Tuning a nanobody against a Bacillus YopX domain protein

The starting design is a 115-residue nanobody (VHH) that sits against its target, a YopX protein domain-containing protein from Bacillus, using all three CDRs and part of its framework. Every structure and binding effect described here is computed, and none is measured.

Target sequence: MREVEIKFRGKPIEDYGDTKWFYGNAVINYEDKLAYIEAVGQGFVLVEWETIGQFTGFTDSYSNESYEGDIVEYGGWFYIIKWDEEETGFYMHDKNNYEDDHLRMIDISVGEIMDNIYDNQNLIK

Starting nanobody: QVQLQESGGGLVQPGGSLRLSCAASGSISDAYLVGWYRQPPGKQREWVATIFNSGNIYYADSVKGRFAISRDNAKNTVYLQMNDLKPEDTAVYYCNALEGDDQSWGQGTQVTVSS

Co-folded model of the target and the binder:
């Protein structure tokens, strides 16, 4: 068995007050584009399909777990965690006009997770 | 990609204040984040402050408590209010936006703090 924990996050479709993300096991129906996160004490929480993200297996400099779509600060620069289809792995994406300097996930150990690409998207109910 | 234009730079005495503006040609609200960087004379560009579209705000340690970043989506502009300016704040200040997979940079505005 792999040493790396297999788990996911997602943003709930329903309002759970101060809880904006759920973390845990995922149940995914690709045909109907339905996704649930199994949350302790809540059961299966229906989440927004586009926000489902996998734990990358890496933590930042503050031991925070990183997920697909996280925005990571490293050396004053900001990177998006993405999946590389060709290399079949997560990486820290940098596409700046100055220099195209993608980072490997291991570099997150001296970086800091600051935000993610999803937390500003849906204000329309 | 948005196009960015900085303004508001100038010459100021130590302890003074300036407000920089970063005006965007496209919708600034489509960017995941907008930030300010600066390049002191003879040094590499360094991060100053960032505002995320989520509303989260972060500052470099050297400017915490003195600088404030803010956003006005109606004016499509991000501001950097700089207070208690010091000679070491002298630099060309650049704004930067991350949208989709790409970053955009402005042309820069000079800030000079002369003792």
């Amino acid at each position: 068995m792999r040493e790396v924990e297999i788990k996911f996050r997602g943003k709930p479709i329903e309002d759970y007050g101060d809880t904006k993300w759920f973390y845990g096991n995922a149940v995914i129906n690709y045909e109907d584009k339905l996704a649930y996160i199994e949350a302790v004490g809540q059961g299966f929480v229906l989440v927004e399909w586009e926000t489902i993200g996998q734990f990358t297996g890496f933590t930042d400099s503050y031991s925070n777990e990183s997920y697909e779509g996280d925005i990571v600060e490293y050396g004053g620069w900001f990177y998006i965690i993405k999946w590389d289809e060709e290399e079949t792995g997560f990486y820290m994406h940098d596409k700046n006009n100055y220099e195209d300097d993608h980072l490997r996930m291991i570099d997150i150990s001296v970086g800091e997770i600051m935000d993610n690409i999803y937390d500003n998207q849906n204000l329309i109910k | 990609q948005v196009q960015l234009q900085e303004s508001g730079g100038g010459l100021v005495q130590p302890g003074g204040s300036l407000r920089l503006s970063c005006a965007a040609s496209g919708s600034i609200s489509d960017a995941y984040l907008v930030g300010w960087y600066r390049q002191p004379p003879g040094k590499q560009r360094e991060w100053v402050a960032t505002i995320f579209n989520s509303g989260n705000i972060y500052y470099a340690d050297s400017v915490k408590g003195r600088f404030a970043i803010s956003r006005d989506n109606a004016k499509n502009t991000v501001y950097l209010q700089m207070n208690d300016l010091k000679p070491e704040d002298t630099a060309v200040y650049y704004c930067n936006a991350l949208e989709g997979d790409d970053q955009s940079w402005g042309q820069g505005t000079q800030v000079t703090v002369s003792s």

Numbering runs sequentially along each chain, with no antibody scheme applied. The middle of the site is a hydrophobic patch on the target's strands. Binder Leu33, Trp47, Thr50 and Phe52 gather around target Phe78, binder Tyr32 and Leu98 cover target Ile80, and binder Tyr37 and Trp105 lie against target Trp77. The edges are polar: CDR2 hydrogen-bonds to target Asp115 through Ser54 and Asn56, while Asp101 in CDR3 forms a salt bridge with target Lys82. Each variant is built on the current lead and compared with it, beginning with this design.

1. The interface after Y32F/T50R/D101W is predicted to be far less stable, and the starting design stays. Binder Tyr32 normally rests on target Ile80 and Ile117, Thr50 touches target Phe78, and Asp101 pairs with target Lys82. The variant cannot be placed reliably, so its contacts are unknown. Removing a hydroxyl, putting a long cation beside a hydrophobic patch and giving up a salt bridge could each contribute.

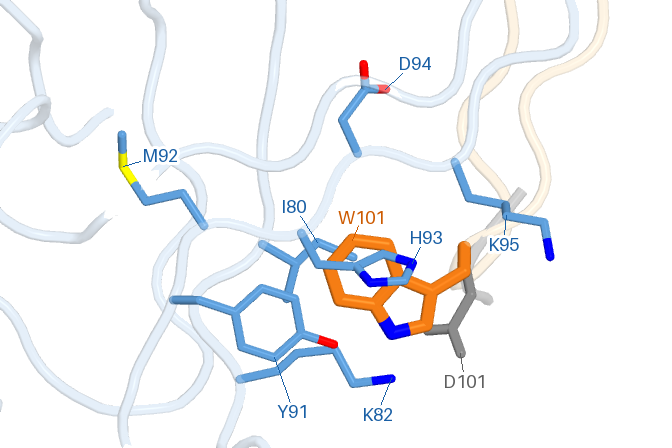
D101W near target Lys82 and His93, with the variant laid onto the earlier pose (old side chain gray, new one orange, target residues blue). Throughout, dashed lines are the polar contacts of just the one model drawn; only those that persist from model to model count as bonds in the text.

2. Computed for Y32D/F52S/L98E: weaker binding, so the set is dropped. The original side chains cover much of the target's nonpolar surface, including Ile71, Phe78, Ile80 and Met114. No dependable pose emerges for their replacements. Two carboxylates and a small serine are presumably poor partners for that surface, though their effects cannot be separated.

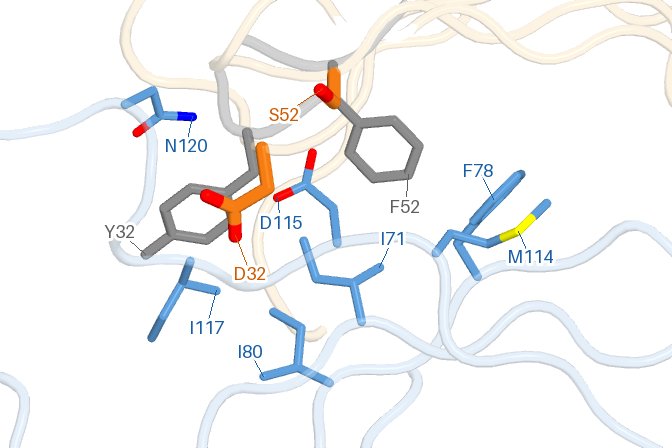
Y32D and F52S overlaid on the earlier pose, with target Ile71, Phe78, Ile80 and Ile117.

3. The N56R change is about neutral for predicted binding and is not kept. Binder Asn56 hydrogen-bonds to target Asp115, whereas arginine makes a salt bridge there and also bonds to the backbone of target Met114. That looks better on paper, but the cost of desolvating and ordering a long charged side chain may cancel the benefit.

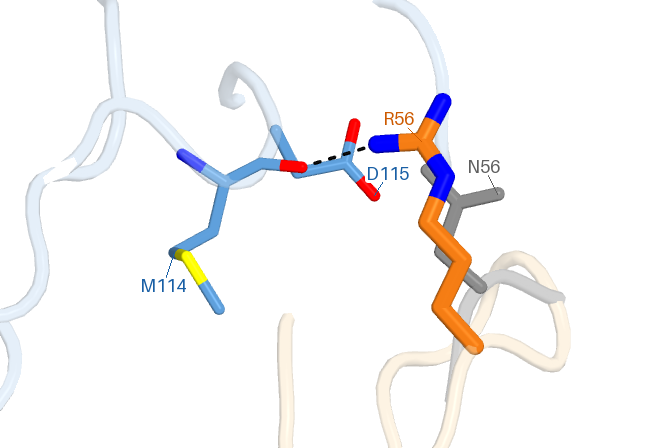
N56R beside target Met114 and Asp115.

4. L33Y is expected to leave the nanobody binding more tightly, and this variant becomes the current lead. Both leucine and tyrosine at this CDR1 position lie against target Phe78, so the likely gain is a broader, aromatic surface for the same partner. It comes despite a shift in CDR3, where Gln103 gives up its hydrogen bonds to target Asp94 and Lys95 and simply leans on the lysine.

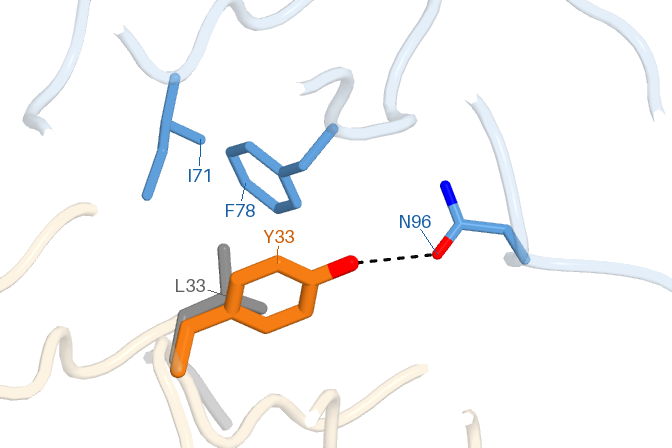
L33Y with target Ile71, Phe78 and Asn96.

5. After Y33L/D101N/Q103P, the modelled interface is much less stable, and the current lead stands. This undoes the tyrosine at target Phe78, neutralizes the binder's partner for target Lys82, and puts proline where Gln103 touched target Lys95 and Asn96. Proline also restricts the backbone and removes its NH. Any of these could matter, and there is no trustworthy pose to tell them apart.

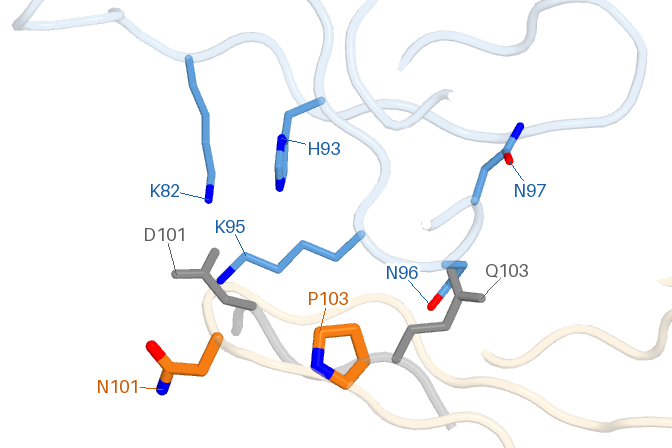
Q103P and D101N near target Lys82, Lys95 and Asn96.

6. Computed for N56R, now on the Tyr33 background: essentially unaltered binding. This time the arginine only rests against target Asp115, in place of the asparagine's hydrogen bond. One substitution has thus given different contacts with the same outcome, a reason not to put much weight on a single modelled salt bridge. The binder keeps Asn56.

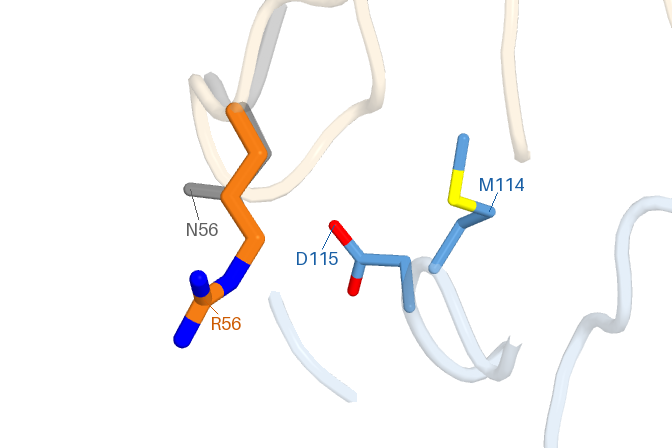
N56R with target Met114 and Asp115.

7. The N53S/L98I/D101N change hurts predicted binding and is discarded. In CDR2, Ser53 keeps the asparagine's contacts with target Asn120 and Gln121 and adds a hydrogen bond to the backbone of target Asp119. In CDR3, Ile98 only grazes target Ile80, which leucine covered, and Asn101 reduces the salt bridge with target Lys82 to a hydrogen bond. The CDR3 losses plausibly outweigh the added bond, although no substitution is isolated here.

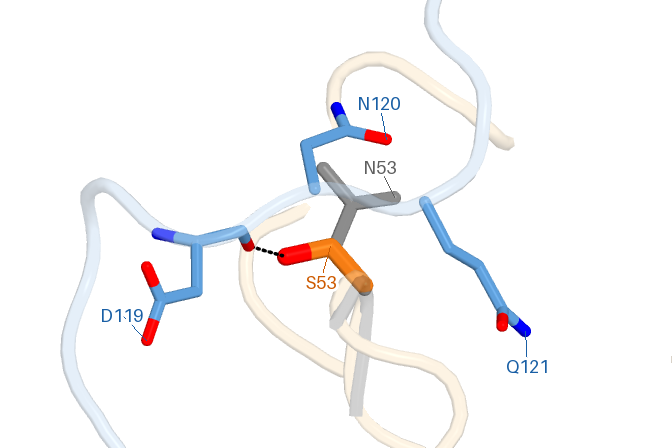
N53S alongside target Asp119, Asn120 and Gln121.

8. S54G is predicted to leave the nanobody binding far less tightly, so the serine stays. Binder Ser54 hydrogen-bonds to target Asp115 and sits against target Asp119. With glycine, no convincing binding mode is found. Loss of the hydroxyl is the simplest explanation, and a more flexible CDR2 may add to it.

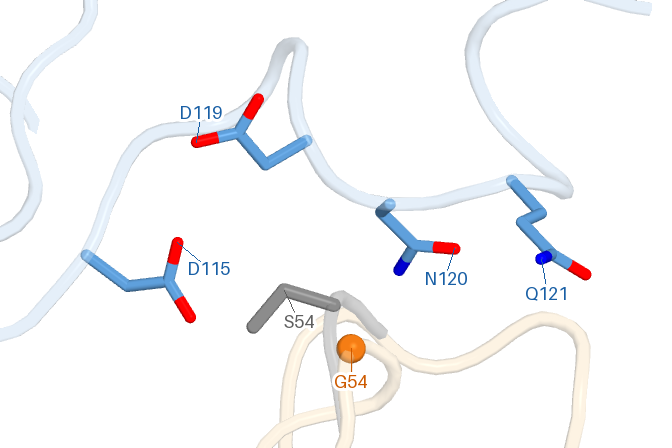
S54G near target Asp115 and Asp119.

9. The interface after S54R is computed to be far less stable, and the current lead is unchanged. Arginine might seem a natural partner for target Asp115 and Asp119, both of which the serine contacts, yet the variant has no reliable pose. Complementary charge probably cannot help if the side chain is too long for the space.

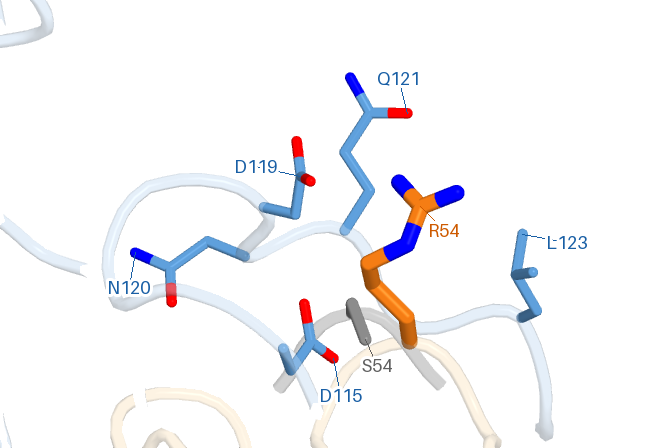
S54R among target Asp115, Asp119, Gln121 and Leu123.

10. Computed for Y32T/Y33F/S54Q: much weaker binding, and none of the three is kept. Threonine shrinks the binder's cover over target Ile80 and Ile117, phenylalanine removes a hydroxyl from the ring at target Phe78, and glutamine lengthens the side chain facing target Asp115. The bound arrangement is uncertain, and the result says little about Y33F alone.

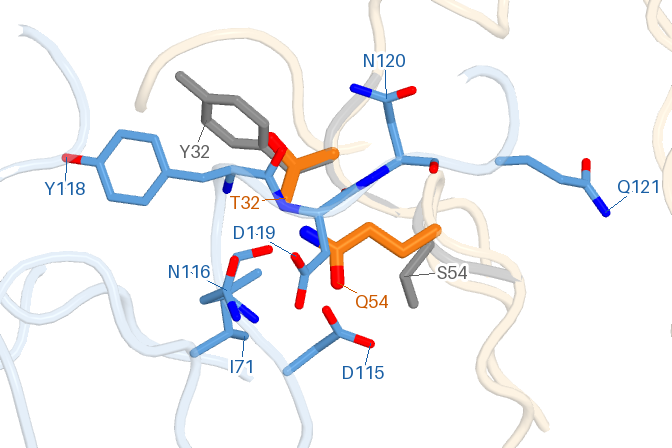
S54Q and Y32T superposed on the earlier pose, with target Ile71, Asp115 and Asp119.

11. The S54T change badly hurts predicted binding and is rejected. Threonine retains a hydroxyl that could in principle reach target Asp115, but the complex no longer takes a well-defined pose. Taken with glycine and arginine, this suggests that binder position 54 needs both the hydroxyl and serine's small size, with little room even for an extra methyl.

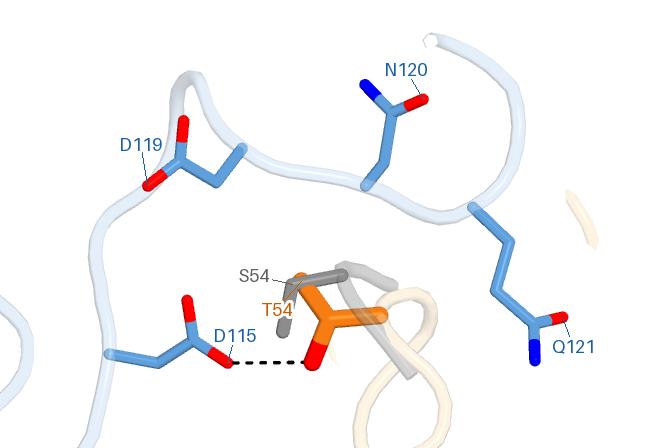
S54T next to target Asp115, Asp119 and Asn120.

12. F52N is expected to leave the nanobody holding the target much less tightly, so Phe52 stays. This CDR2 ring spans target Ile71, Phe78, Met114 and Asp115. A short amide probably cannot fill that space, and no credible pose results. The contacts do not explain why this costs more than the triple substitution containing F52S did on the starting design.

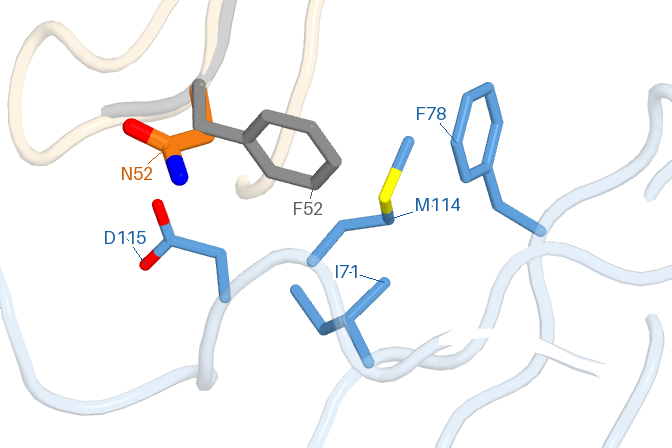
F52N laid onto the earlier pose, with target Ile71, Phe78, Met114 and Asp115.

13. With G55F, the modelled interface is far less stable, and the glycine is retained. Binder Gly55 only brushes target Gln121, and the phenylalanine variant cannot be placed with confidence. Lost contact hardly accounts for that. The CDR2 turn may need backbone angles that favor glycine, or the ring may have nowhere to go.

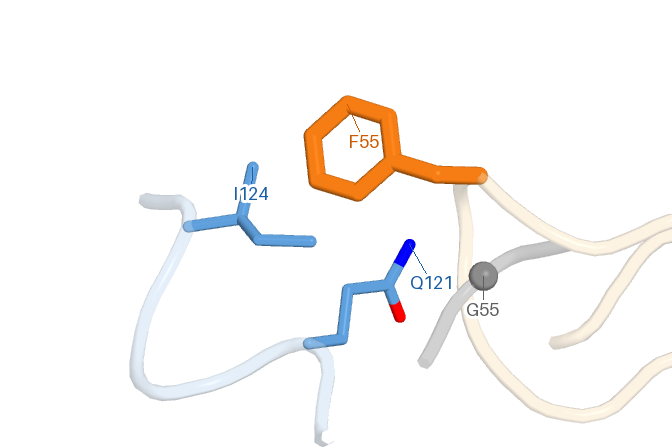
G55F overlaid on the earlier pose, near target Gln121 and Ile124.

14. Computed for L98M: tighter binding, making this the current lead, with Tyr33 carried along. Methionine lies on target Ile80 as leucine did, and the new contacts appear nearby. The backbone of binder Asp101 hydrogen-bonds to target His93, Gln103 to target Asp94, and Trp105 to target Asn96, while Gln103 stops leaning on target Lys95. An unbranched, flexible side chain may let CDR3 settle more comfortably while keeping the hydrophobic contact.

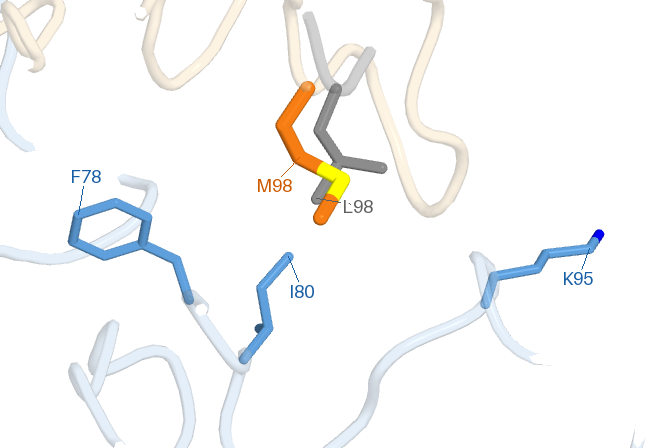
L98M with target Phe78, Ile80 and Lys95.

15. The Y32E change is predicted to hurt binding severely and is not carried forward. The binder's tyrosine lies across target Ile80 and Ile117, and with glutamate there is no dependable pose. Those isoleucine side chains offer nothing to compensate a carboxylate for losing its water, which likely compounds the loss of the ring.

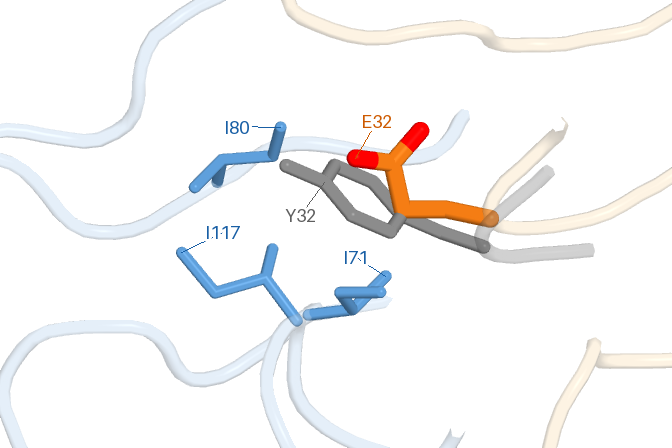
Y32E facing target Ile71, Ile80 and Ile117.

16. N53G/E99K/D102E is expected to leave the nanobody binding more tightly, and all three enter the current lead. Binder Asn53 rested on target Asn120, whereas Gly53 makes a main-chain hydrogen bond with target Gln121. In CDR3, Asp102 had a salt bridge with target Lys95, while the longer Glu102 lies along target Lys95 and Tyr98 and bonds to the latter's backbone. Binder position 99 has no steady contact before or after. Elsewhere, the backbone of binder Ser29 gains a hydrogen bond to target Asn120, and binder Trp105 settles against target Asn96. Both edges may fit better, but the credit belongs to the set.

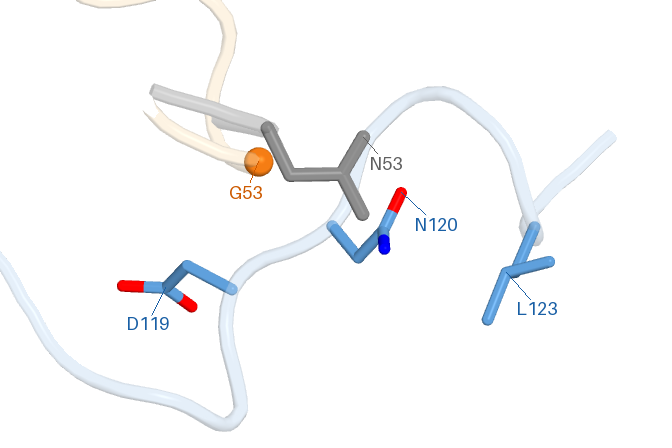
N53G near target Asp119, Asn120 and Leu123.

17. The interface after Y33R is predicted to be far less stable, so the tyrosine stays. In the current lead, binder Tyr33 contacts target Ile71 as well as Phe78, and arginine yields no reliable pose. With leucine workable and tyrosine better, the position appears to want uncharged bulk against this hydrophobic patch.

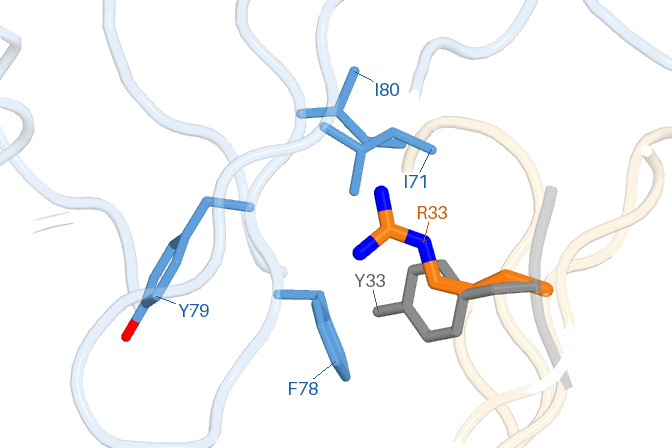
Y33R superposed on the earlier pose, with target Ile71, Phe78 and Ile80.

18. Computed for Y32N: weaker binding, and the current lead is kept. Binder Asn32 still touches target Ile117 but no longer reaches Ile80. The backbone of binder Ser29 gains a hydrogen bond to target Asn122, while binder Asn56 loses its bond to target Asp115 and Trp105 its packing against target Asn96. A neutral amide seems less disruptive than glutamate, but too small and polar to replace the ring.

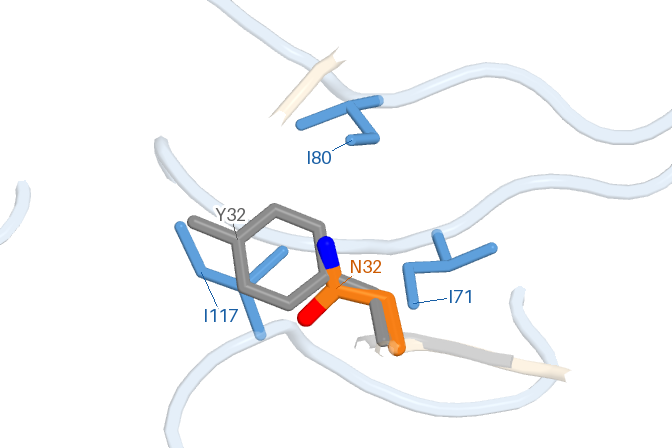
Y32N with target Ile71, Ile80 and Ile117.

The best design overall is variant 16, which carries L33Y/N53G/L98M/E99K/D102E. It is predicted to bind far better than the starting design, and its modelled interface is confidently placed.

Final nanobody: QVQLQESGGGLVQPGGSLRLSCAASGSISDAYYVGWYRQPPGKQREWVATIFGSGNIYYADSVKGRFAISRDNAKNTVYLQMNDLKPEDTAVYYCNAMKGDEQSWGQGTQVTVSS

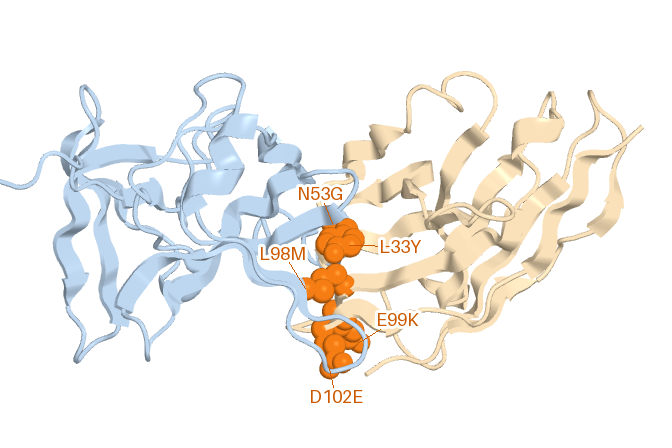
The whole final complex, with the target pale blue, the binder pale orange and side chains that differ from the start as orange spheres.

So what does this target want? The predictions favor aromatic and hydrophobic cover for target Ile71, Phe78, Ile80 and Ile117, supplied by binder Tyr32, Tyr33 and Phe52 and a flexible Met98. Framework Tyr37, Trp47 and Trp105 extend that cover around target Trp77 and Phe78, though no variant tests them. In CDR2, the predictions favor serine at 54 facing target Asp115 and glycine at 55, while 56 accepts asparagine or arginine. In CDR3, keeping Asp101 opposite target Lys82 looks sensible, but that evidence comes only from combined substitutions, as does the support for binder Gly53, Lys99 and Glu102. The things to avoid, on these predictions, are charged or small polar side chains over the hydrophobic patch, bulk at binder position 55, and even conservative replacement of binder Ser54.